The target is a GIN domain-containing protein from Acinetobacter junii.

Target sequence: GYYLSMILFCMLAAGNINLSGRIKNVDAKLSGTGTINLKNLICDIATLKLSGVGTIKSHVIESVTAKVSGVGDIKIYGNPIERNVSKSGLGKIKFK

Starting minibinder: DDENPILTWEFGGQKFVFVFKPPDSEDSGDIIFKYEIEGNLLKITVYDKKDGNELMILYFIRKN

Folding the sequences together gives this model.
């Protein structure tokens, strides 16, 4: 079917967020300490950046760009076809 | 009640469910939710009332 093209920008400095739904694009940045849990927010395309301490979880079905420069993990669900990953430091990028 | 609030809304024909949990801290103050809706943009900001620090910013943007 047809659905609207929408973009989420999420910037977390402290705390824990859980967001669910269906969206086209996600841009998520964790710069402080905490968890961005978008496992139940299904998106087509995601850009995920972890520069702080914690965890980003995202469900991505087409294309993901993920960068870890801080401490912690980016966990990517949905088995996206296109995967662009970059790691510097002690963090990990894991496909679930 | 002291449980974290669950917020639900519709934007761009899509339903969203959102929960924010403040950081584990004994000097956590009241948490303030601020939201703004203008045309194709929904902005949600969460901040700590005691010091005004922004804890989270969400933007939802509908593309035509």
């Amino acid at each position: 079917g047809y659905y609207l093209s929408m973009i989420l920008f999420c910037m977390l400095a402290a705390g824990n967020i859980n967001l669910s739904g269906r969206i086209k694009n996600v841009d998520a940045k964790l710069s402080g300490t905490g968890t961005i849990n978008l496992k139940n927010l299904i998106c087509d395309i995601a850009t995920l950046k972890l520069s702080g301490v914690g965890t980003i979880k995202s469900h991505v079905i087409e294309s993901v760009t993920a960068k870890v420069s801080g401490v912690g993990d980016i966990k990517i669900y949905g088995n996206p076809i296109e995967r662009n990953v970059s790691k510097s430091g002690l963090g990990k990028i894991k496909f679930k | 009640d002291d449980e974290n609030p669950i917020l639900t809304w519709e934007f761009g024909g899509q339903k969203f469910v959102f929960v924010f949990k403040p950081p584990d801290s004994e000097d956590s103050g009241d948490i303030i939710f601020k939201y703004e809706i203008e045309g194709n943009l929904l902005k949600i900001t969460v901040y700590d009332k005691k010091d005004g620090n922004e804890l989270m910013i969400l933007y939802f943007i509908r593309k035509n």

All structures and binding effects described here were predicted by computation, not measured.

## Trial 1

Val19Arg/Pro23Leu/Met56Gln made the modelled interaction much weaker than that of the starting design, which remained the incumbent. Binder Val19 had formed a backbone hydrogen bond with target Asn18, Pro23 had rested against target Ala14 and Gly15, and Met56 against target Leu12 and Ile17. The mutant could not be placed reliably on the target. Polar glutamine may suit that hydrophobic patch poorly, but its effect was not isolated.

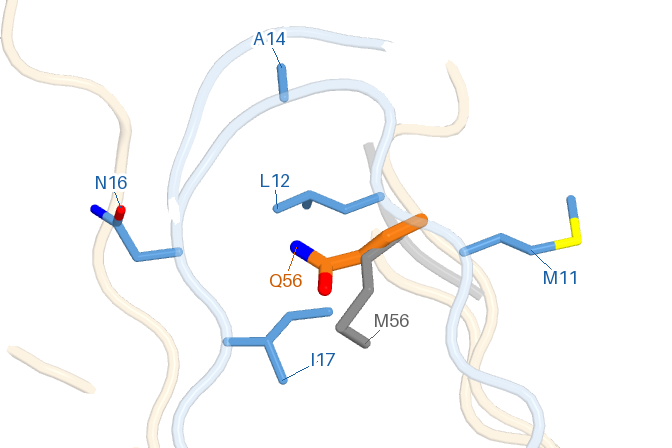
Met56Gln near target Leu12 and Ile17, with the old side chain gray, the new one orange and target residues blue. These views use one predicted model apiece and draw its polar contacts as dashes; the text goes by what most predictions agree on, which may be fewer bonds.

## Trial 2

With Phe18Arg/Pro22Phe/Phe60Leu, the modelled interaction weakened sharply, and no dependable complex emerged. Binder Phe18 had covered target Ile17 and Leu19, and Phe60 had met target Leu8, Leu19 and Ile23, while Pro22 was peripheral. Placing a charge among hydrophobic side chains is usually costly, and shrinking Phe60 may have added to the loss.

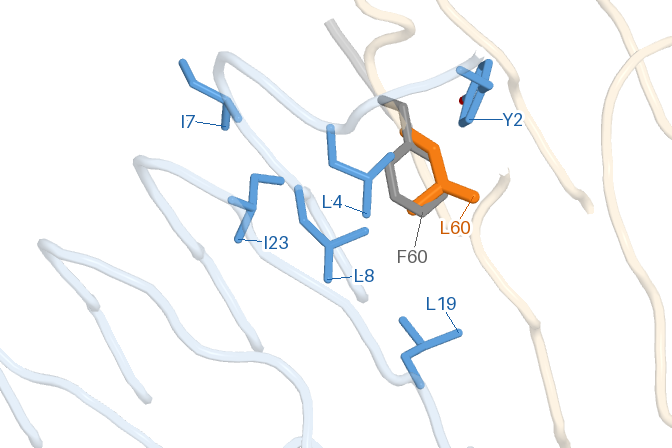
Phe60Leu beside target Leu8, Leu19 and Ile23.

## Trial 3

Lys63Leu strengthened the modelled interaction and gave a new incumbent. Leucine kept the backbone hydrogen bond to target Ser5 and the contact with target Ile7, and now also nestled against Ser5. Target Met6 gained binder Phe60 as a partner while losing Gln14 and Arg62. This single mutation showed a preference for leucine, probably because a branched hydrocarbon covers Ile7 better than a flexible, charged chain.

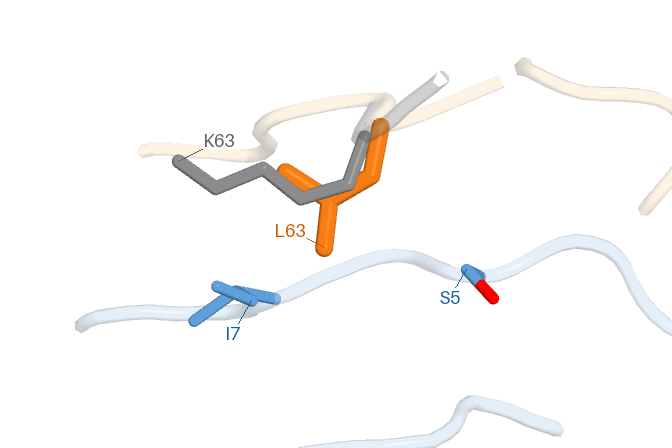
Lys63Leu with target Ser5 and Ile7.

## Trial 4

Gly12Ala/Gln14Phe/Leu58Val left the modelled interaction far weaker than the incumbent's. Binder Ala12 gained contact with target Leu4, and Phe14 with target Arg22. However, where binder Leu58 had reached target Leu8, Cys10 and Ile17, the shorter valine met only Cys10. Lost hydrophobic contact could explain the result, as could replacing a loop glycine, which can adopt backbone angles that strain other residues.

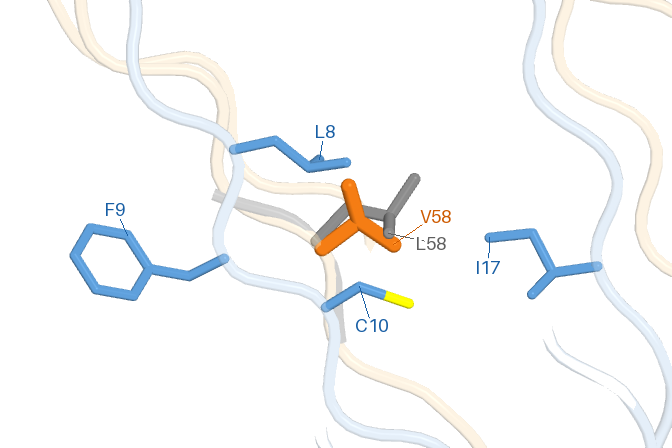
Leu58Val among target Leu8, Cys10 and Ile17.

## Trial 5

The modelled interaction grew stronger with Phe20Tyr/Met56Ala, and both mutations entered the incumbent. Binder Tyr20 still lay against target Gly15, and added contact with target Ala14 and a hydrogen bond to its backbone. Ala56 kept target Ile17 but gave up Leu12. Elsewhere, binder Lys21 gained a hydrogen bond to target Asn16, and Leu58 lost target Cys10 and Ile17. The smaller residue at 56 may have made room for the ring at 20, though neither mutation was tested alone.

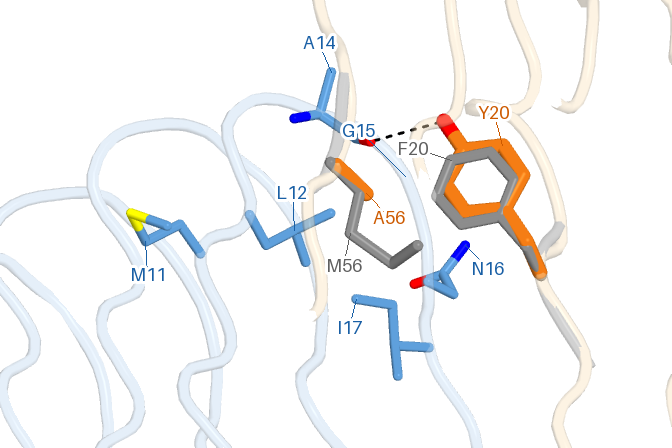
Phe20Tyr/Met56Ala near target Leu12, Ala14, Gly15 and Ile17.

## Trial 6

Glu54Val left the modelled interaction essentially unchanged and was not kept. Both side chains, on a binder loop, only grazed target Ala13. Exchanging charge for hydrocarbon probably accomplishes little where there is so little surface to bury.

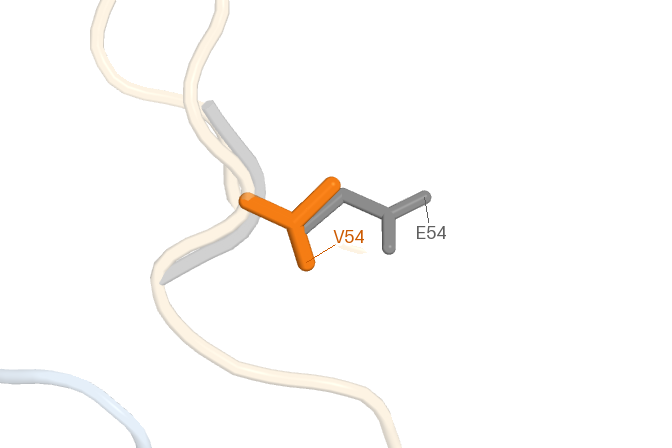
Glu54Val, with no target residue near enough to be drawn.

## Trial 7

Phe18His/Leu63Arg weakened the modelled interaction severely, leaving the binder's placement uncertain. Histidine put a polar ring where binder Phe18 had met target Ile17 and Leu19, and arginine restored a positive charge where Leu63 had covered target Ile7. Both mutations reduced hydrophobic character opposite hydrophobic partners, so either could have contributed.

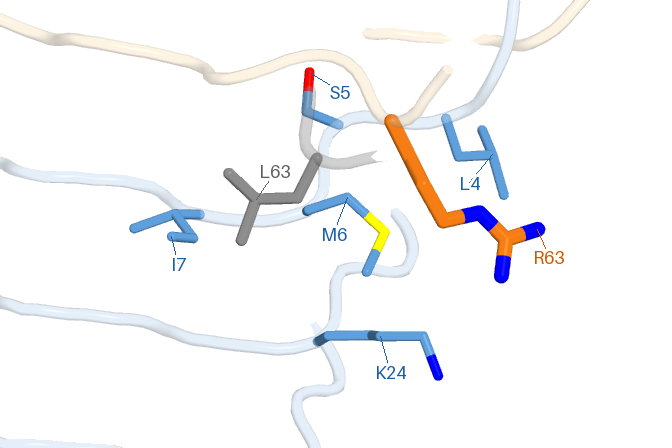
Leu63Arg near target Ser5 and Ile7.

## Trial 8

After Phe16Tyr/Phe18Leu, the modelled interaction was about as strong as before, and the incumbent stood. Binder Tyr16 retained target Met6, Leu19 and Leu41, traded Ile23 for Gly21, and hydrogen-bonded to the backbone of target Arg22. Leu18 preserved the contacts with target Ile17 and Leu19. Set beside the arginine and histidine variants, this suggested that position 18 needed hydrophobicity more than an aromatic ring.

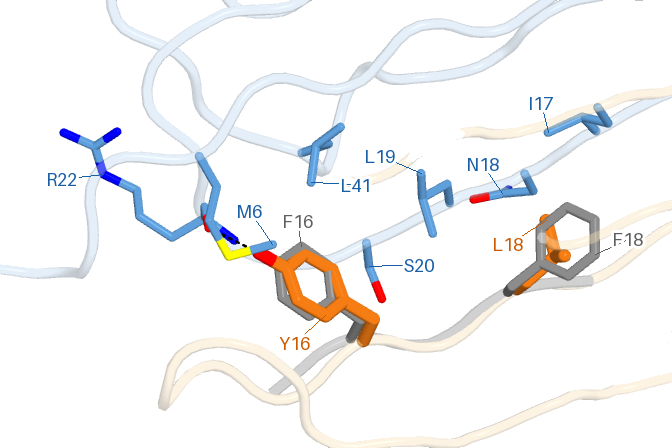
Phe16Tyr/Phe18Leu with target Met6, Ile17, Leu19, Arg22 and Leu41.

## Trial 9

Pro22Ala made no appreciable difference to the modelled interaction and was set aside. Like proline, alanine merely skimmed target Gly15 and Asn16. The rigidity of proline was apparently dispensable at this point in the binder's loop.

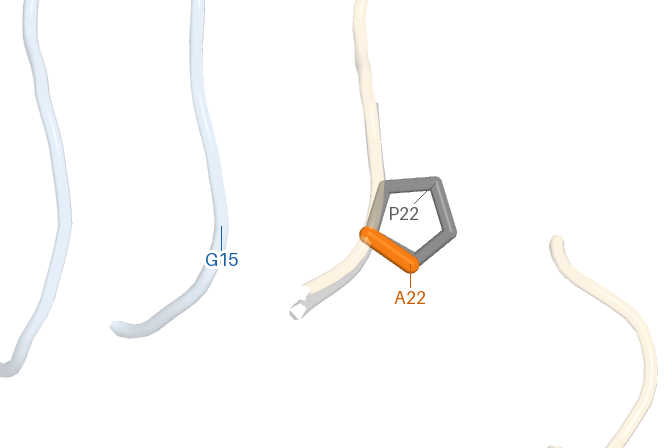
Pro22Ala beside target Gly15.

## Trial 10

Phe60Glu/Leu63Gln produced a much weaker modelled interaction. Binder Glu60 lost the ring's contacts with target Leu8, Leu19 and Ile23. Gln63 lost both the contact with target Ile7 and the backbone hydrogen bond to target Ser5. A carboxylate is costly to remove from water, so Glu60 may have discouraged this end of the binder strand from settling against the target.

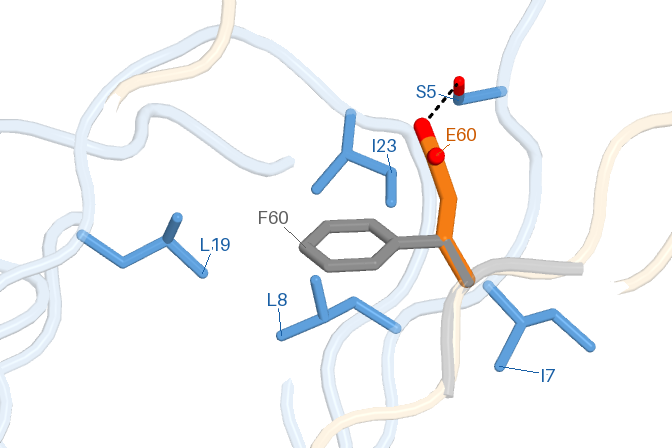
Phe60Glu near target Leu8, Leu19 and Ile23.

## Trial 11

The modelled interaction held roughly steady with Lys15Tyr/Ile57Tyr, so neither mutation was retained. Binder position 15 stayed at the fringe of target Ser20 and Gly21. Tyr57 kept its backbone hydrogen bond and contact with target Met11 and extended to Phe9, but binder Tyr59 lost its packing against those same residues. The new ring seemed to take over a neighbour's role, with little net gain.

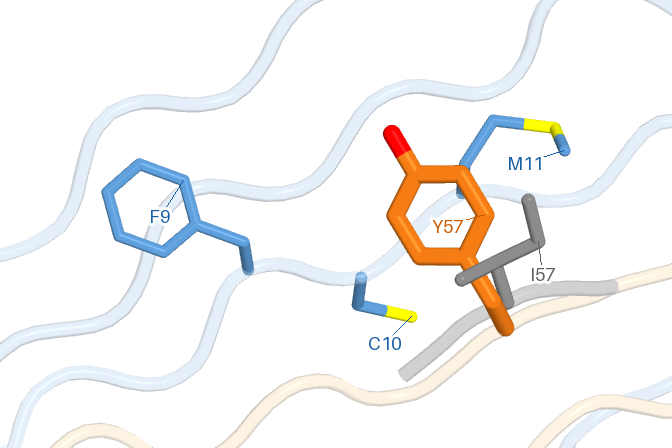
Ile57Tyr alongside target Phe9 and Met11.

## Trial 12

Phe11Leu/Phe16His/Leu63Ala greatly weakened the modelled interaction. Binder Leu11 still met target Met6. His16, however, gave up target Met6, Leu19, Ile23 and Leu41, instead touching Gly21 and hydrogen-bonding to the Arg22 backbone. Ala63 kept its backbone bond to target Ser5 but no longer reached Ile7. Tyrosine at 16 had bonded to Arg22 while keeping most of the hydrophobic contacts, which suggested that the bond could not substitute for them.

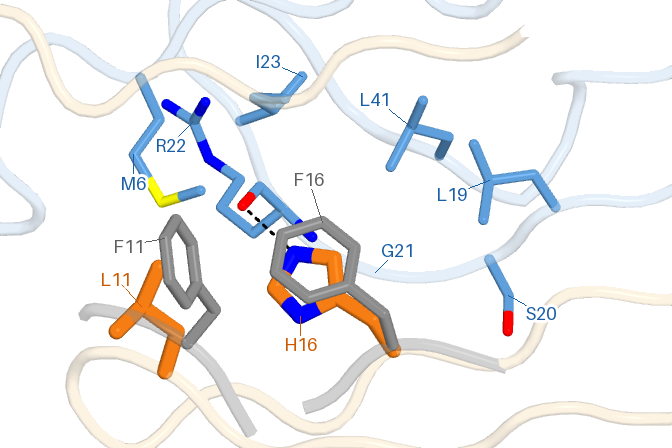
Phe11Leu/Phe16His around target Met6, Leu19, Arg22, Ile23 and Leu41.

## Trial 13

With Val17Ser/Ile57Val/Leu58Gln, the modelled interaction became weaker. Binder Ser17 added a hydrogen bond to target Ser20 alongside the existing backbone bond, and Val57 preserved the contacts with target Met11. Gln58 touched target Cys10 as well as Leu8. The contacts alone did not explain the decline. Possible costs were an amide in hydrophobic surroundings and the lower strand propensity of serine.

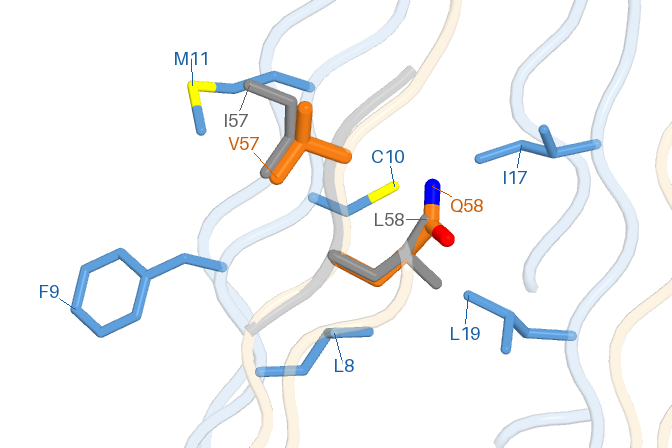
Ile57Val/Leu58Gln opposite target Leu8, Cys10 and Met11.

## Trial 14

Gly12Trp/Pro22Asp also gave a weaker modelled interaction. Binder Trp12 lay against target Leu4 and Met6, where glycine had hardly made contact. Asp22 lost proline's faint contacts, and binder Ala56 lost target Ile17. As with alanine at 12, extra contact came with a poorer result, hinting that the loop preferred glycine, although both variants carried other mutations.

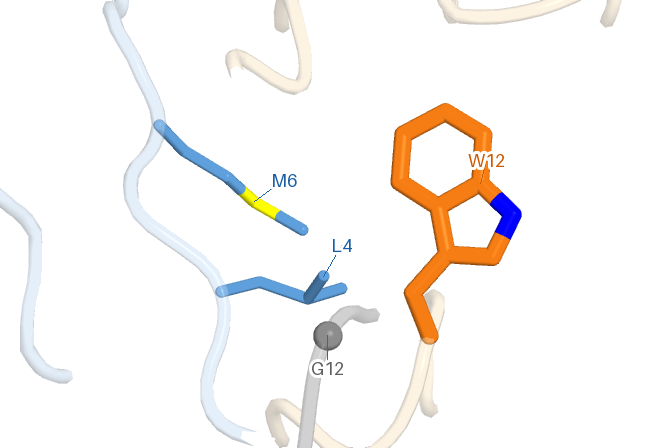
Gly12Trp beside target Leu4 and Met6.

## Trial 15

Lys15Arg/Tyr20Phe/Arg62Leu made the modelled interaction stronger, and this design became the incumbent. Binder Arg15 remained peripheral. Phe20 surrendered the hydrogen bond and contact with target Ala14 but spread across Leu12, Gly15, Asn16 and Ile17. In the starting design it had met only Gly15, so Ala56 may have opened space for it. Binder Leu62 kept target Leu4 and added Met6. Broader hydrophobic contact at 20 and 62 was a plausible explanation, though the credit could not be divided.

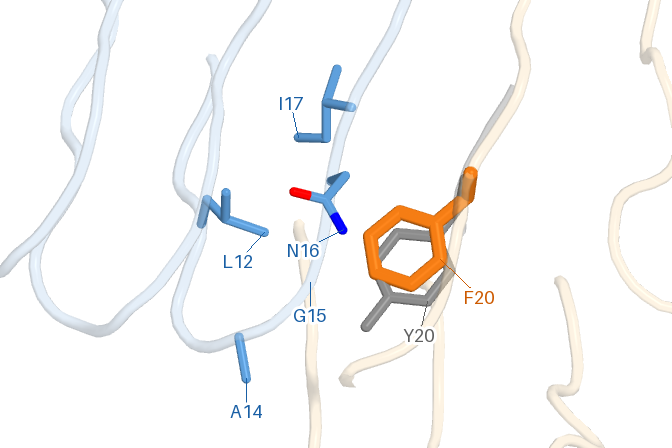
Tyr20Phe among target Leu12, Gly15, Asn16 and Ile17.

## Trial 16

Gln14Glu/Val19Ser/Glu54Val scarcely altered the modelled interaction and was not carried forward. Binder Glu14 kept target Tyr3 and added contact with Arg22, without evident benefit from the opposite charges. Val54 again only brushed target Ala13. Ser19 maintained the bond to target Asn18, consistent with position 19 contributing mainly through its backbone.

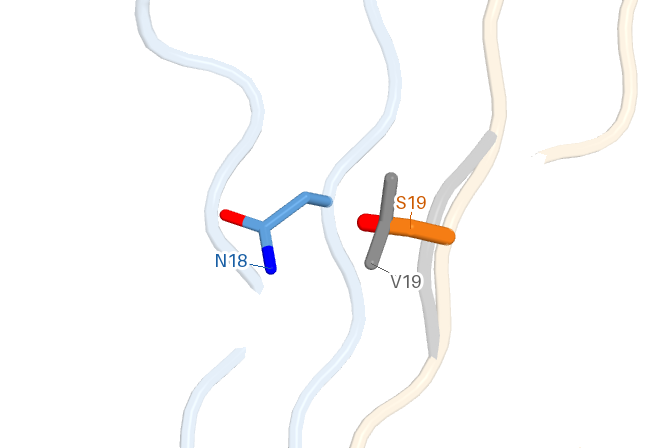
Val19Ser opposite target Asn18.

## Trial 17

With Glu38Thr, the modelled interaction stayed about the same, as did the incumbent. Neither residue made lasting contact with the target, as position 38 lay on a binder strand outside the interface.

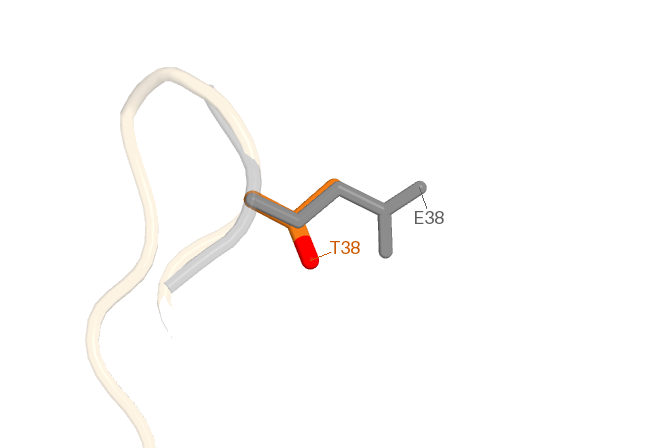
Glu38Thr, with no target residue within drawing distance.

## Trial 18

The modelled interaction became far weaker with Phe20Val/Lys21Arg/Ala56Phe, and no trustworthy arrangement was found. Binder Phe20 had spanned target Leu12, Gly15, Asn16 and Ile17, Lys21 had hydrogen-bonded to Asn16, and Ala56 had touched Ile17. Swapping the large and small side chains may have spoiled the fit, with valine too short and the new ring crowding the target. Any effect of Arg21 was inseparable from these.

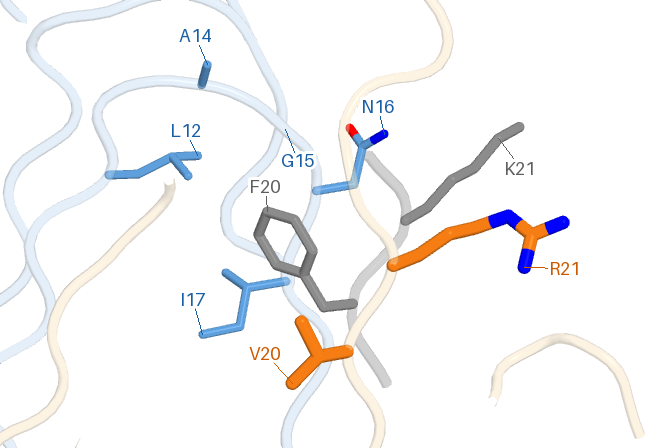
Phe20Val/Lys21Arg near target Leu12, Gly15, Asn16 and Ile17.

## Trial 19

Phe16Glu/Val17Gly drastically weakened the modelled interaction. The binder shifted, with its residues 4 to 6 now meeting target Asn16. Glu16 lost the hydrophobic cluster of target Met6, Leu19, Ile23 and Leu41, and Gly17 lost the backbone bond to target Ser20. Binder Phe18 and Val19 lost their partners too. A charged replacement for the ring, next to a glycine that disfavors strands, probably undid the pairing along this edge.

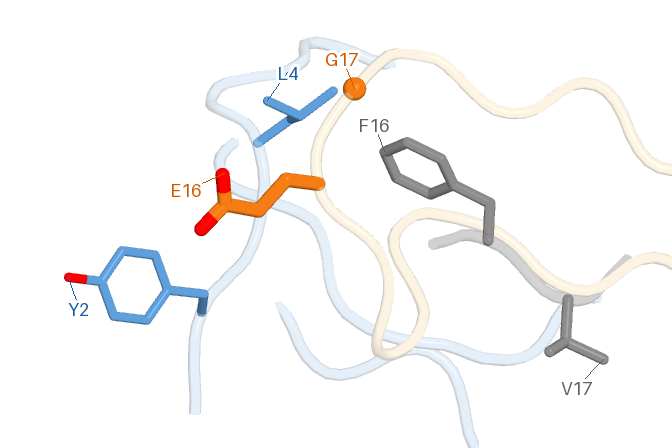
Phe16Glu/Val17Gly near target Tyr2 and Leu4, with the old binder overlaid on the new pose.

## The final design

The best design was the incumbent from trial 15: DDENPILTWEFGGQRFVFVFKPPDSEDSGDIIFKYEIEGNLLKITVYDKKDGNELAILYFILLN

It differed from the start by Lys15Arg/Met56Ala/Arg62Leu/Lys63Leu, with position 20 back to phenylalanine. Its modelled interaction was much stronger, and its interface was predicted with confidence.

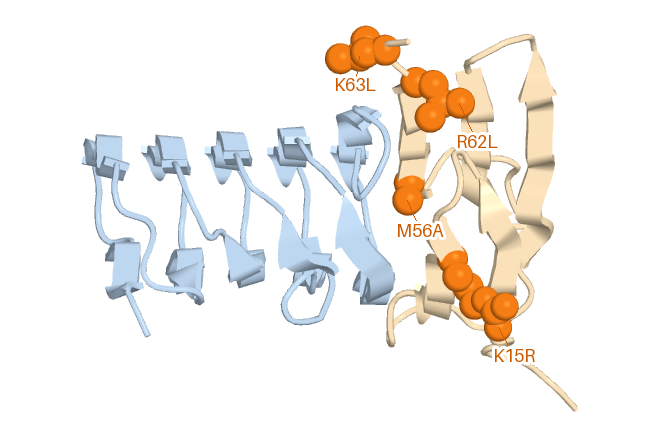
The final complex, with the target pale blue, the binder pale orange and side chains that differ from the start as orange spheres.

## What the target wants

The predictions favored two binder strands pairing with the target through backbone hydrogen bonds. Binder residues 17, 19 and 21 paired with target Ser20, Asn18 and Asn16, while the odd-numbered residues from 55 to 63 ran along target Ala14 to Ser5.

Hydrophobic side chains filled the space between these strands. The predictions favored phenylalanine or tyrosine at binder position 16, facing target Met6, Leu19 and Leu41, and phenylalanine or leucine at 18, facing target Ile17 and Leu19. Leu58 and Phe60 covered target Leu8, and Phe20 with a small Ala56 fitted around target Ile17. Leucines at 62 and 63 suited target Leu4, Met6 and Ile7, with the clearest evidence at 63. Binder Ile57, Tyr59 and Ile61 covered target Phe9 and Met11, while positions 15, 38 and 54 appeared tolerant.

The predictions argued against charged or strongly polar residues at binder positions 16, 18, 58, 60 and 63, and against shrinking 58 or 60. They also disfavored swapping the sizes at 20 and 56, replacing Gly12, or putting glycine at 17. Most of these cautions came from combined mutations, so they were less certain for any single position.